Target, a phage tail assembly protein from Delftia: MTGKTEVTDKPQAATQNTVGGRPCVTVTLETPIKREGGDLAKIQIIKPQTGDLRGVSLVDLMQMNTDAIVKVLPRVTHPSIVPHEVKDMDISDVLQVGTELVNFLLPASARDQAGV

Starting design, a 94-residue minibinder: SAYLARLAAEFKKNYPGTYERLVKAVNLVVRKGDKSGLEELAKVMKEFSPEERGDVAVVINYIAYEGVKPVKDRDKILKAFQDINEMIANVVLQ

The binder's helices 4 and 5 cover a largely hydrophobic site that includes target M62, M64, I91, L95, L106 and P107. Binder N61 hydrogen-bonds to target N103, and binder Q82 to the backbone of target M64. All structures and binding changes here come from computational predictions, not measurements.

## Mutant 1

Problem: Do D55N, R74Q, N85F and E86H give the target a stronger partner than the start?

Solution: No, a weaker one is predicted. Binder R74 and E86 originally rest against target I91 and Q63, while binder D55 and N85 only graze the surface. The mutant cannot be placed reliably, so its contacts offer no explanation.

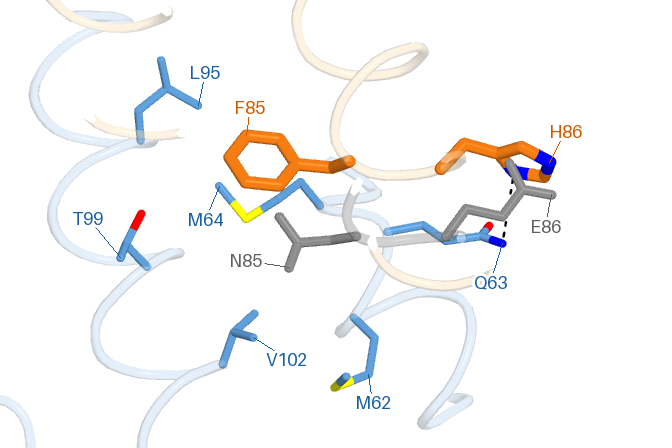
N85F and E86H near target M62, Q63 and M64, with old side chains gray, new ones orange and target residues blue. These views use one predicted model apiece and draw its polar contacts as dashes; only those that persist from model to model count as bonds in the text.

## Mutant 2

Problem: Evaluate Y3A: better binder, worse binder, or equivalent?

Solution: Equivalent, as modelled, so it is not kept. In helix 1, binder Y3 only brushes target R111. Alanine makes no lasting contact, but there seems little to lose.

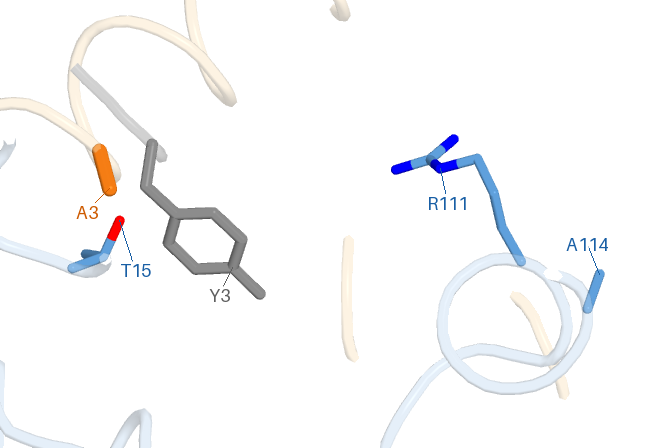
Y3A with target T15, R111 and A114.

## Mutant 3

Problem: Is the effect of G54V, V58T, F81V and I88M on affinity positive, negative, or null?

Solution: Negative, by prediction, with no dependable binding arrangement. Binder V58 originally meets target L106, and binder F81 meets target M64 and L95. Making one polar and the other smaller may weaken hydrophobic packing, though neither substitution is isolated.

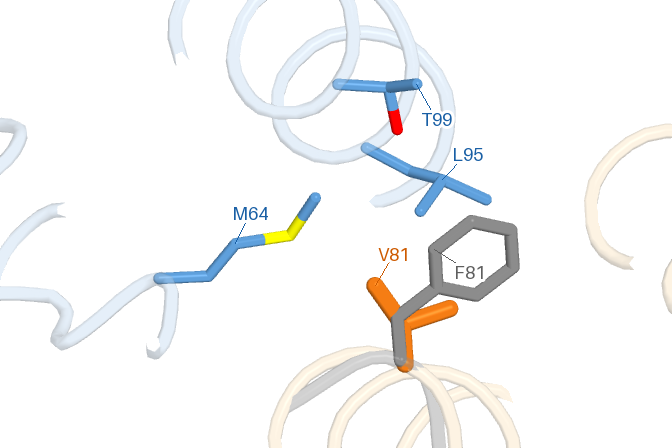
F81V laid onto the earlier design's pose, with target M64, L95 and T99.

## Mutant 4

Problem: Would the F81L mutant bind less well than the best design so far?

Solution: Yes, it is expected to bind less well, and its placement is uncertain. Leucine keeps this helix 5 position hydrophobic, but perhaps cannot span target M64 and L95 as the broad ring does.

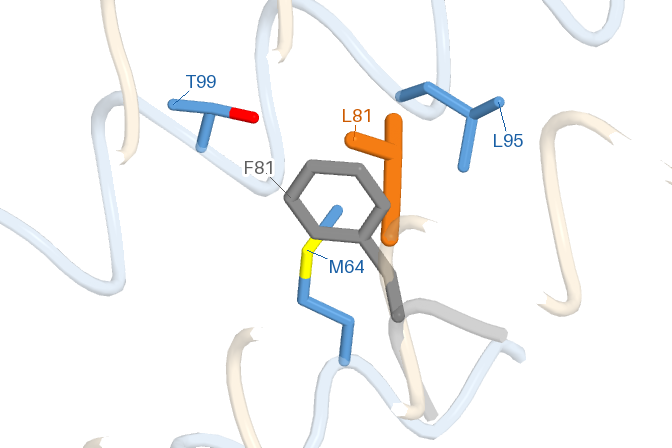
F81L beside target M64, L95 and T99.

## Mutant 5

Problem: Does the F81Y mutant outperform the best design so far at binding?

Solution: No, they are predicted to perform alike. Tyrosine preserves the packing against target M64 and L95 and adds a hydrogen bond to target T99. That bond may only repay the cost of taking the hydroxyl out of water. Phenylalanine stays.

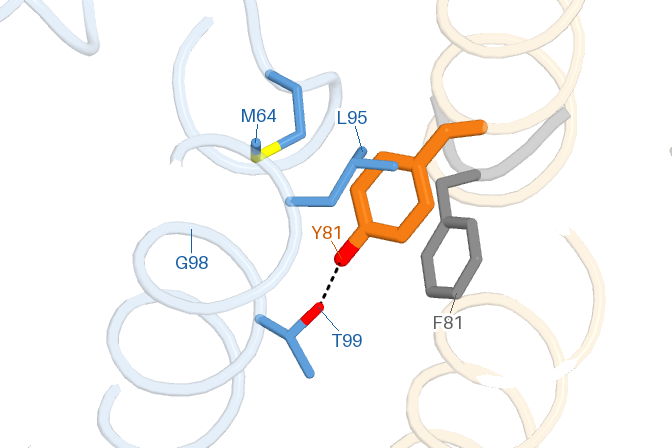
F81Y among target M64, L95, G98 and T99.

## Mutant 6

Problem: If V58L and R74K were made, would binding suffer?

Solution: No, computed binding holds steady. The new leucine reaches target N103 as well as L106, and the lysine forms a salt bridge with target D90. Binder L93, however, loses its contact with target L58. Neither substitution is kept.

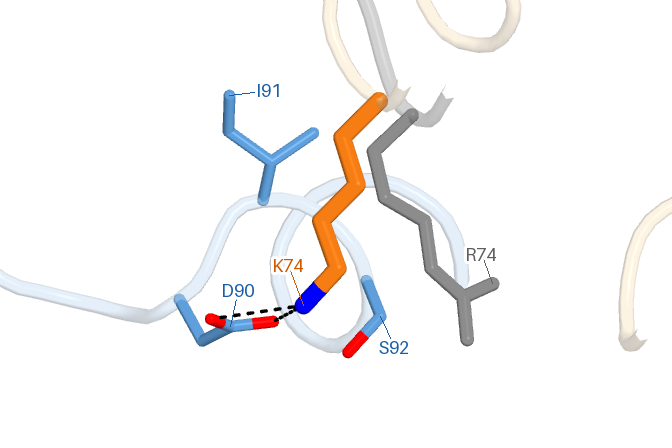
R74K near target D90, I91 and S92.

## Mutant 7

Problem: Do Y3E, V58F, N61F and N85W give the target a stronger partner?

Solution: No, the predicted partner is weaker, with no settled position on the target. Phenylalanine cannot reproduce binder N61's hydrogen bond to target N103, and three new aromatic side chains may crowd the interface.

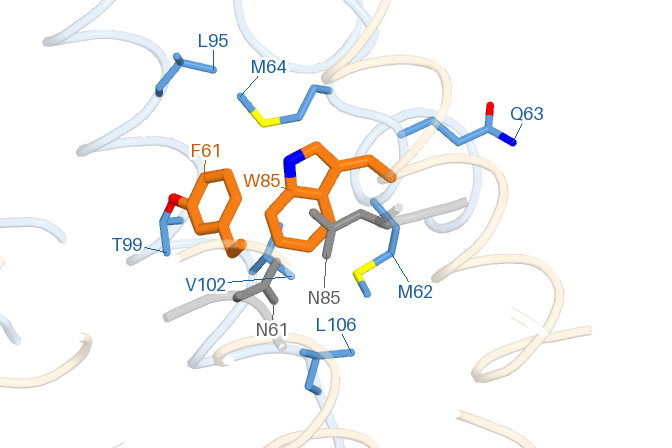
N85W and N61F with target M62, M64, T99 and V102.

## Mutant 8

Problem: Evaluate R74K alone: better, worse, or equivalent?

Solution: Equivalent in predicted binding, so the start remains the best design so far. Lysine in helix 5 still lies against target I91 and pairs with target D90. Salt bridges exposed to water often add little, which may apply here.

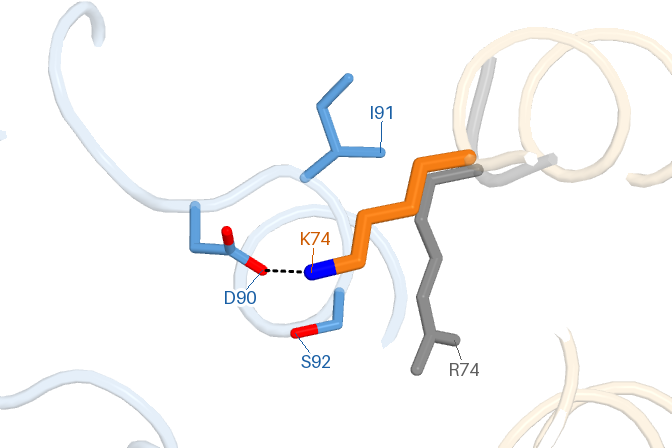
R74K beside target D90, I91 and S92.

## Mutant 9

Problem: Is the effect of S1V and G54Y on affinity positive, negative, or null?

Solution: The computed effect is negative, and no clear complex emerges. Binder S1 originally skims target E100, and binder G54 skims target L106 and P107. Tyrosine may not fit where glycine sits in helix 4, though S1V could also contribute.

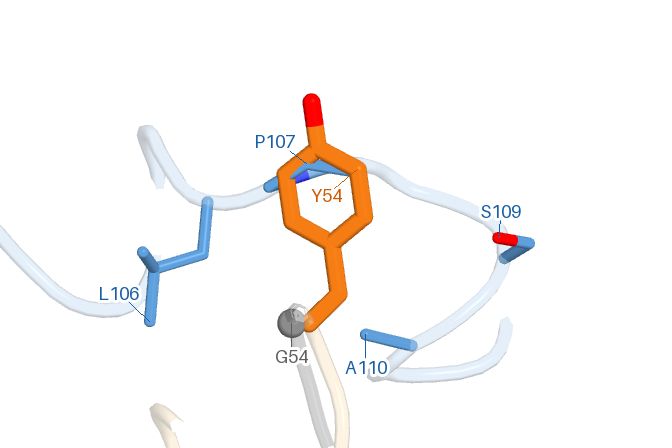
G54Y laid onto the earlier design's pose, with target L106, P107, S109 and A110.

## Mutant 10

Problem: Would a mutant with A57L and L93K bind less well?

Solution: Yes, less well by prediction, and without a reliable placement. Binder A57 originally sits against target L106, and binder L93 against target L58. Extra bulk at the first contact or charge at the second could be responsible.

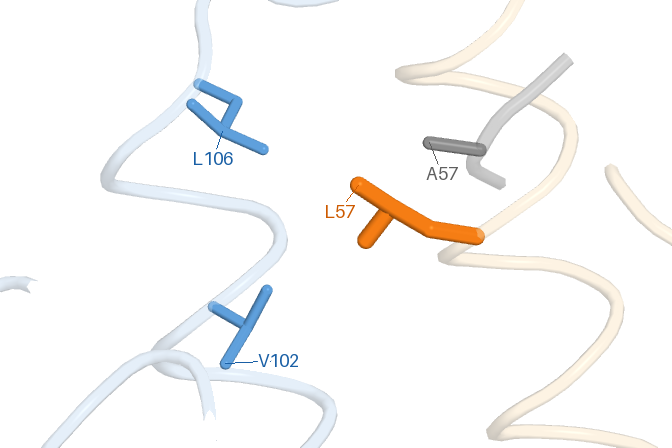
A57L near target V102 and L106.

## Mutant 11

Problem: Does a mutant with Y3F and F81L outperform the best design so far?

Solution: No, it is predicted to underperform, and how it docks is unclear. F81L alone also fares worse, so losing the ring against target M64 and L95 is the likelier cause. Removing binder Y3's hydroxyl brings no rescue.

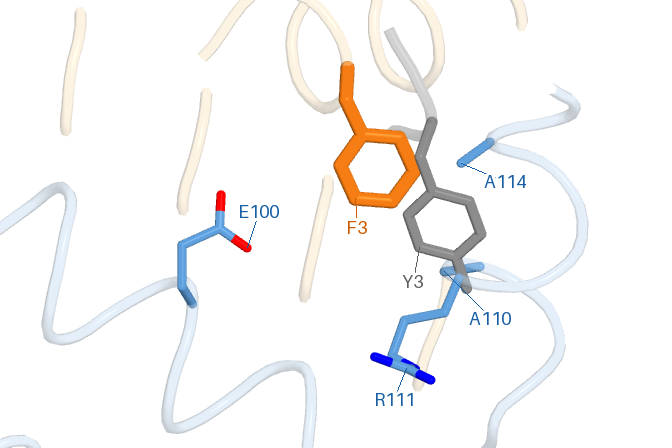
Y3F with target E100, A110, R111 and A114.

## Mutant 12

Problem: If Y65L and E86S were made, would binding suffer?

Solution: No, predicted binding improves greatly, and both are carried forward. In helix 4, binder Y65 hardly reaches target Q96, whereas leucine settles against target L95 and T99. Serine retains the glutamate's contact with target Q63. Better hydrophobic fit at binder position 65 is a plausible reason, but neither substitution is tested alone.

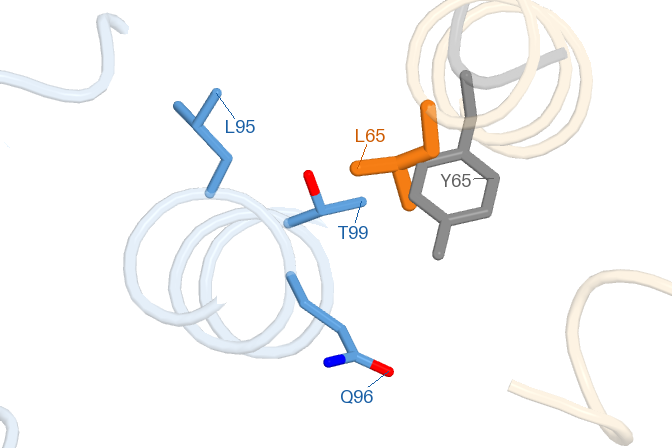
Y65L beside target L95, Q96 and T99.

## Mutant 13

Problem: Do L4N, F81Y, N85I and A89Y give the target a stronger partner than the best design so far?

Solution: No, a far weaker one is predicted, with no trustworthy placement. Beforehand, binder L4 touches target E100, binder N85 target Q63 and M64, and binder A89 target M62. F81Y alone is tolerated in the starting design, which casts suspicion on the other three.

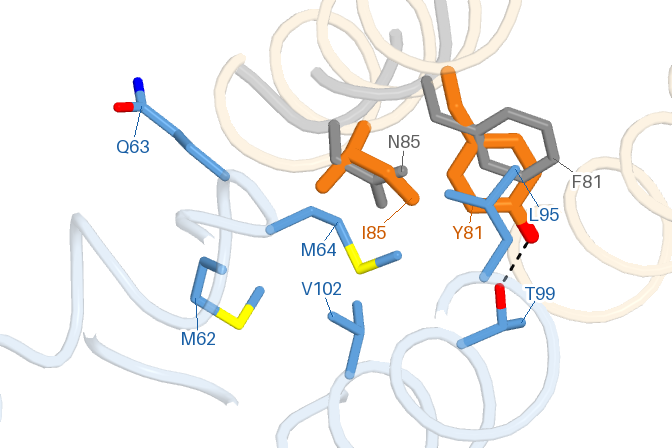
N85I and F81Y near target Q63, M64, L95 and T99.

## Mutant 14

Problem: Evaluate V58R: better binder, worse binder, or equivalent?

Solution: A better binder, as modelled, and the substitution is kept. Valine simply leans on target N103. Arginine lies along target N103 and L106, hydrogen-bonding to the N103 side chain and the backbones of target N103, L106 and P107. Its long reach from helix 4 and its hydrogen-bond donors probably suit the carbonyls left free where the target's helix gives way to a loop.

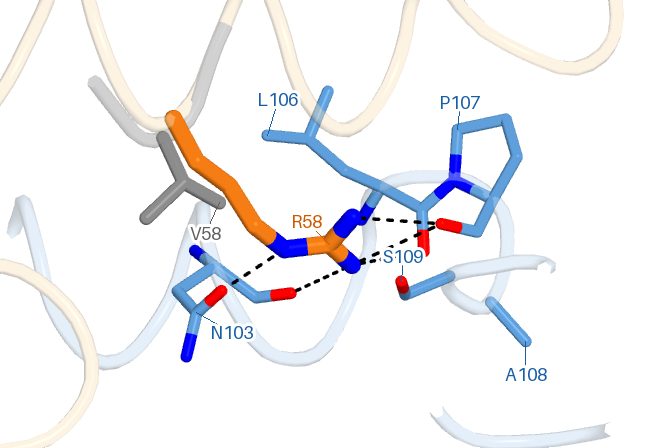
V58R with target N103, L106, P107, A108 and S109.

## Mutant 15

Problem: Is the effect of R58V and N85V on affinity positive, negative, or null?

Solution: Strongly negative, by prediction. Both valines preserve local packing, but the arginine's hydrogen bonds vanish. Binder Y3 and E10 also lose their links to target D112 and R111, respectively. This supports the arginine's value, although N85V may add to the drop.

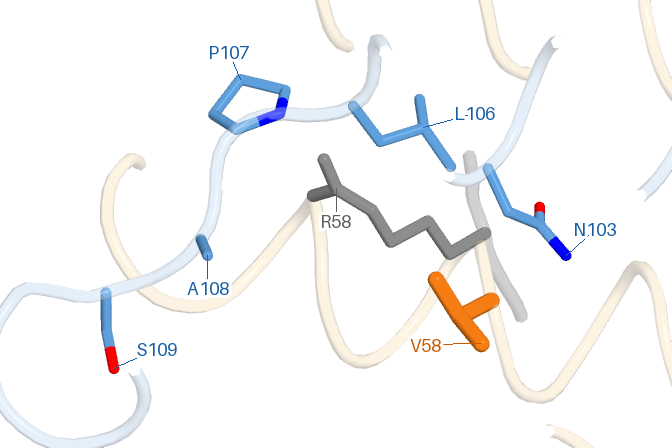
R58V beside target N103, L106 and P107.

## Mutant 16

Problem: Would a mutant with R74K, I77A, A89L and V92L bind less well?

Solution: No, it is expected to bind better, and all four helix 5 substitutions are kept. Binder L89 fits against target V59, M62 and Q63, where alanine makes only glancing contact. Binder K74 still meets target I91, binder A77 largely releases target L95, and binder L92 holds target P107 but not L106. The added packing at 89 may outweigh those losses, but the credit belongs to the group.

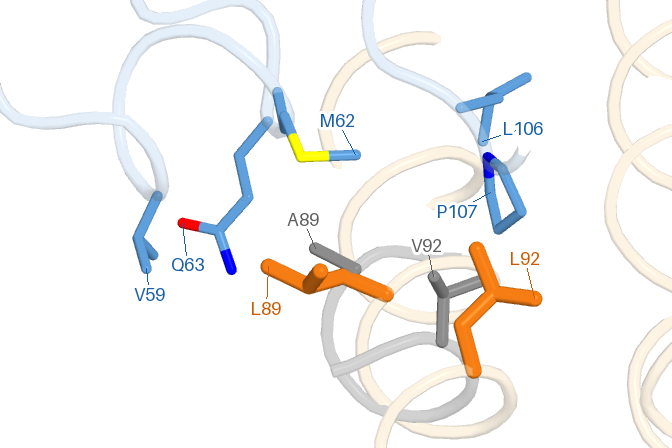
A89L and V92L with target V59, M62, Q63, L106 and P107.

## Mutant 17

Problem: Does the E51L mutant outperform the best design so far?

Solution: No, their computed binding is alike, so glutamate stays. This helix 4 position trades a faint contact with target A110 for one with target S109, apparently leaving leucine little to bury.

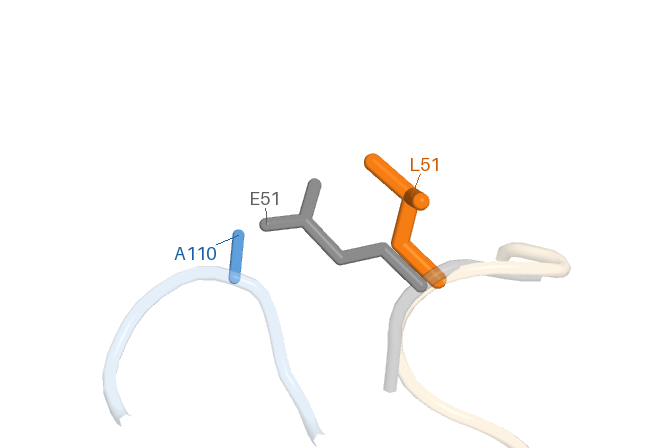
E51L near target A110.

## Mutant 18

Problem: If A2Q, R6K, L65T and L78F were made, would binding suffer?

Solution: Yes, predicted binding suffers. Binder positions 2 and 6 have no stable contact either way. Binder T65 loses target L95 and scarcely reaches target T99, while binder F78 spreads over target M64, I91, V94 and L95. Lost packing at 65 may matter, but polar links to target S109, R111 and D112 also disappear.

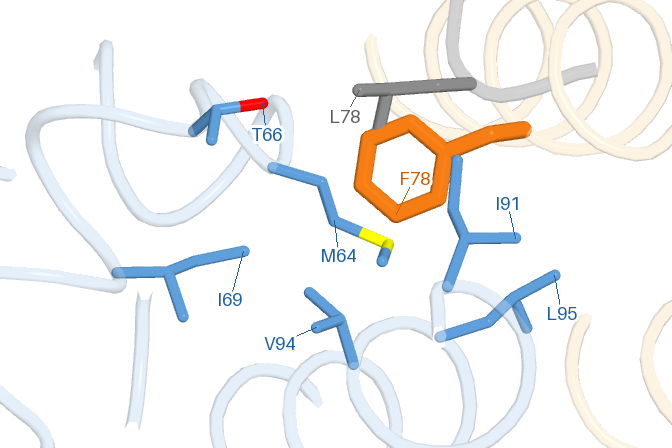
L78F among target M64, T66, I91, V94 and L95.

## Mutant 19

Problem: Do A2P, F81H, N85A and L92F give the target a stronger partner?

Solution: No, a weaker one is predicted. Binder H81 still touches target M64 and L95, but its more polar ring may suit them less. Binder A85 loses target M64, while binder F92 gains target L106. Proline makes no stable contact, though neighbouring binder S1 loses its backbone hydrogen bond to target E100. No single cause is isolated.

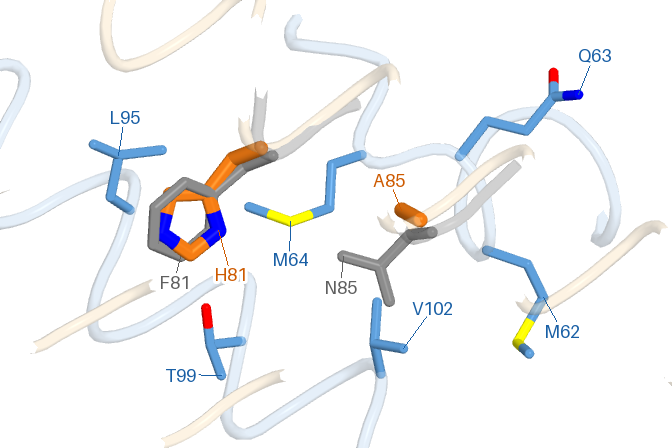
F81H and N85A near target Q63, M64, L95 and T99.

## The final design

Mutant 16 is the overall best, with far better predicted binding than the start. It carries V58R, Y65L, R74K, I77A, E86S, A89L and V92L.

Final sequence: SAYLARLAAEFKKNYPGTYERLVKAVNLVVRKGDKSGLEELAKVMKEFSPEERGDVARVINYIALEGVKPVKDKDKALKAFQDINSMILNVLLQ

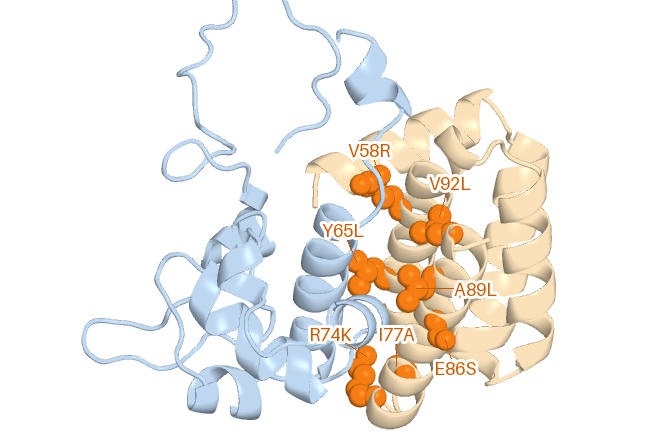
The final complex, with the target pale blue, the binder pale orange and side chains that differ from the start as orange spheres.

## What this target wants

The predictions favor a hydrophobic core on binder helices 4 and 5, bordered by hydrogen bonds. Single substitutions support arginine at binder position 58, reaching the backbones of target N103, L106 and P107, and phenylalanine or tyrosine at 81, spanning target M64 and L95. Grouped substitutions suggest leucine at binder position 65 against target L95 and T99, leucine at 89 against target V59, M62 and Q63, and serine at 86 beside target Q63.

The predictions disfavor replacing the binder's ring at 81 with a smaller aliphatic side chain. More tentatively, since these changes come in groups, they disfavor bulk at binder positions 54 and 57, threonine at 65, and hydrophobic replacements for binder N85. An added polar contact is not enough in itself: neither the salt bridge to target D90 nor the hydrogen bond to target T99 improves predicted binding.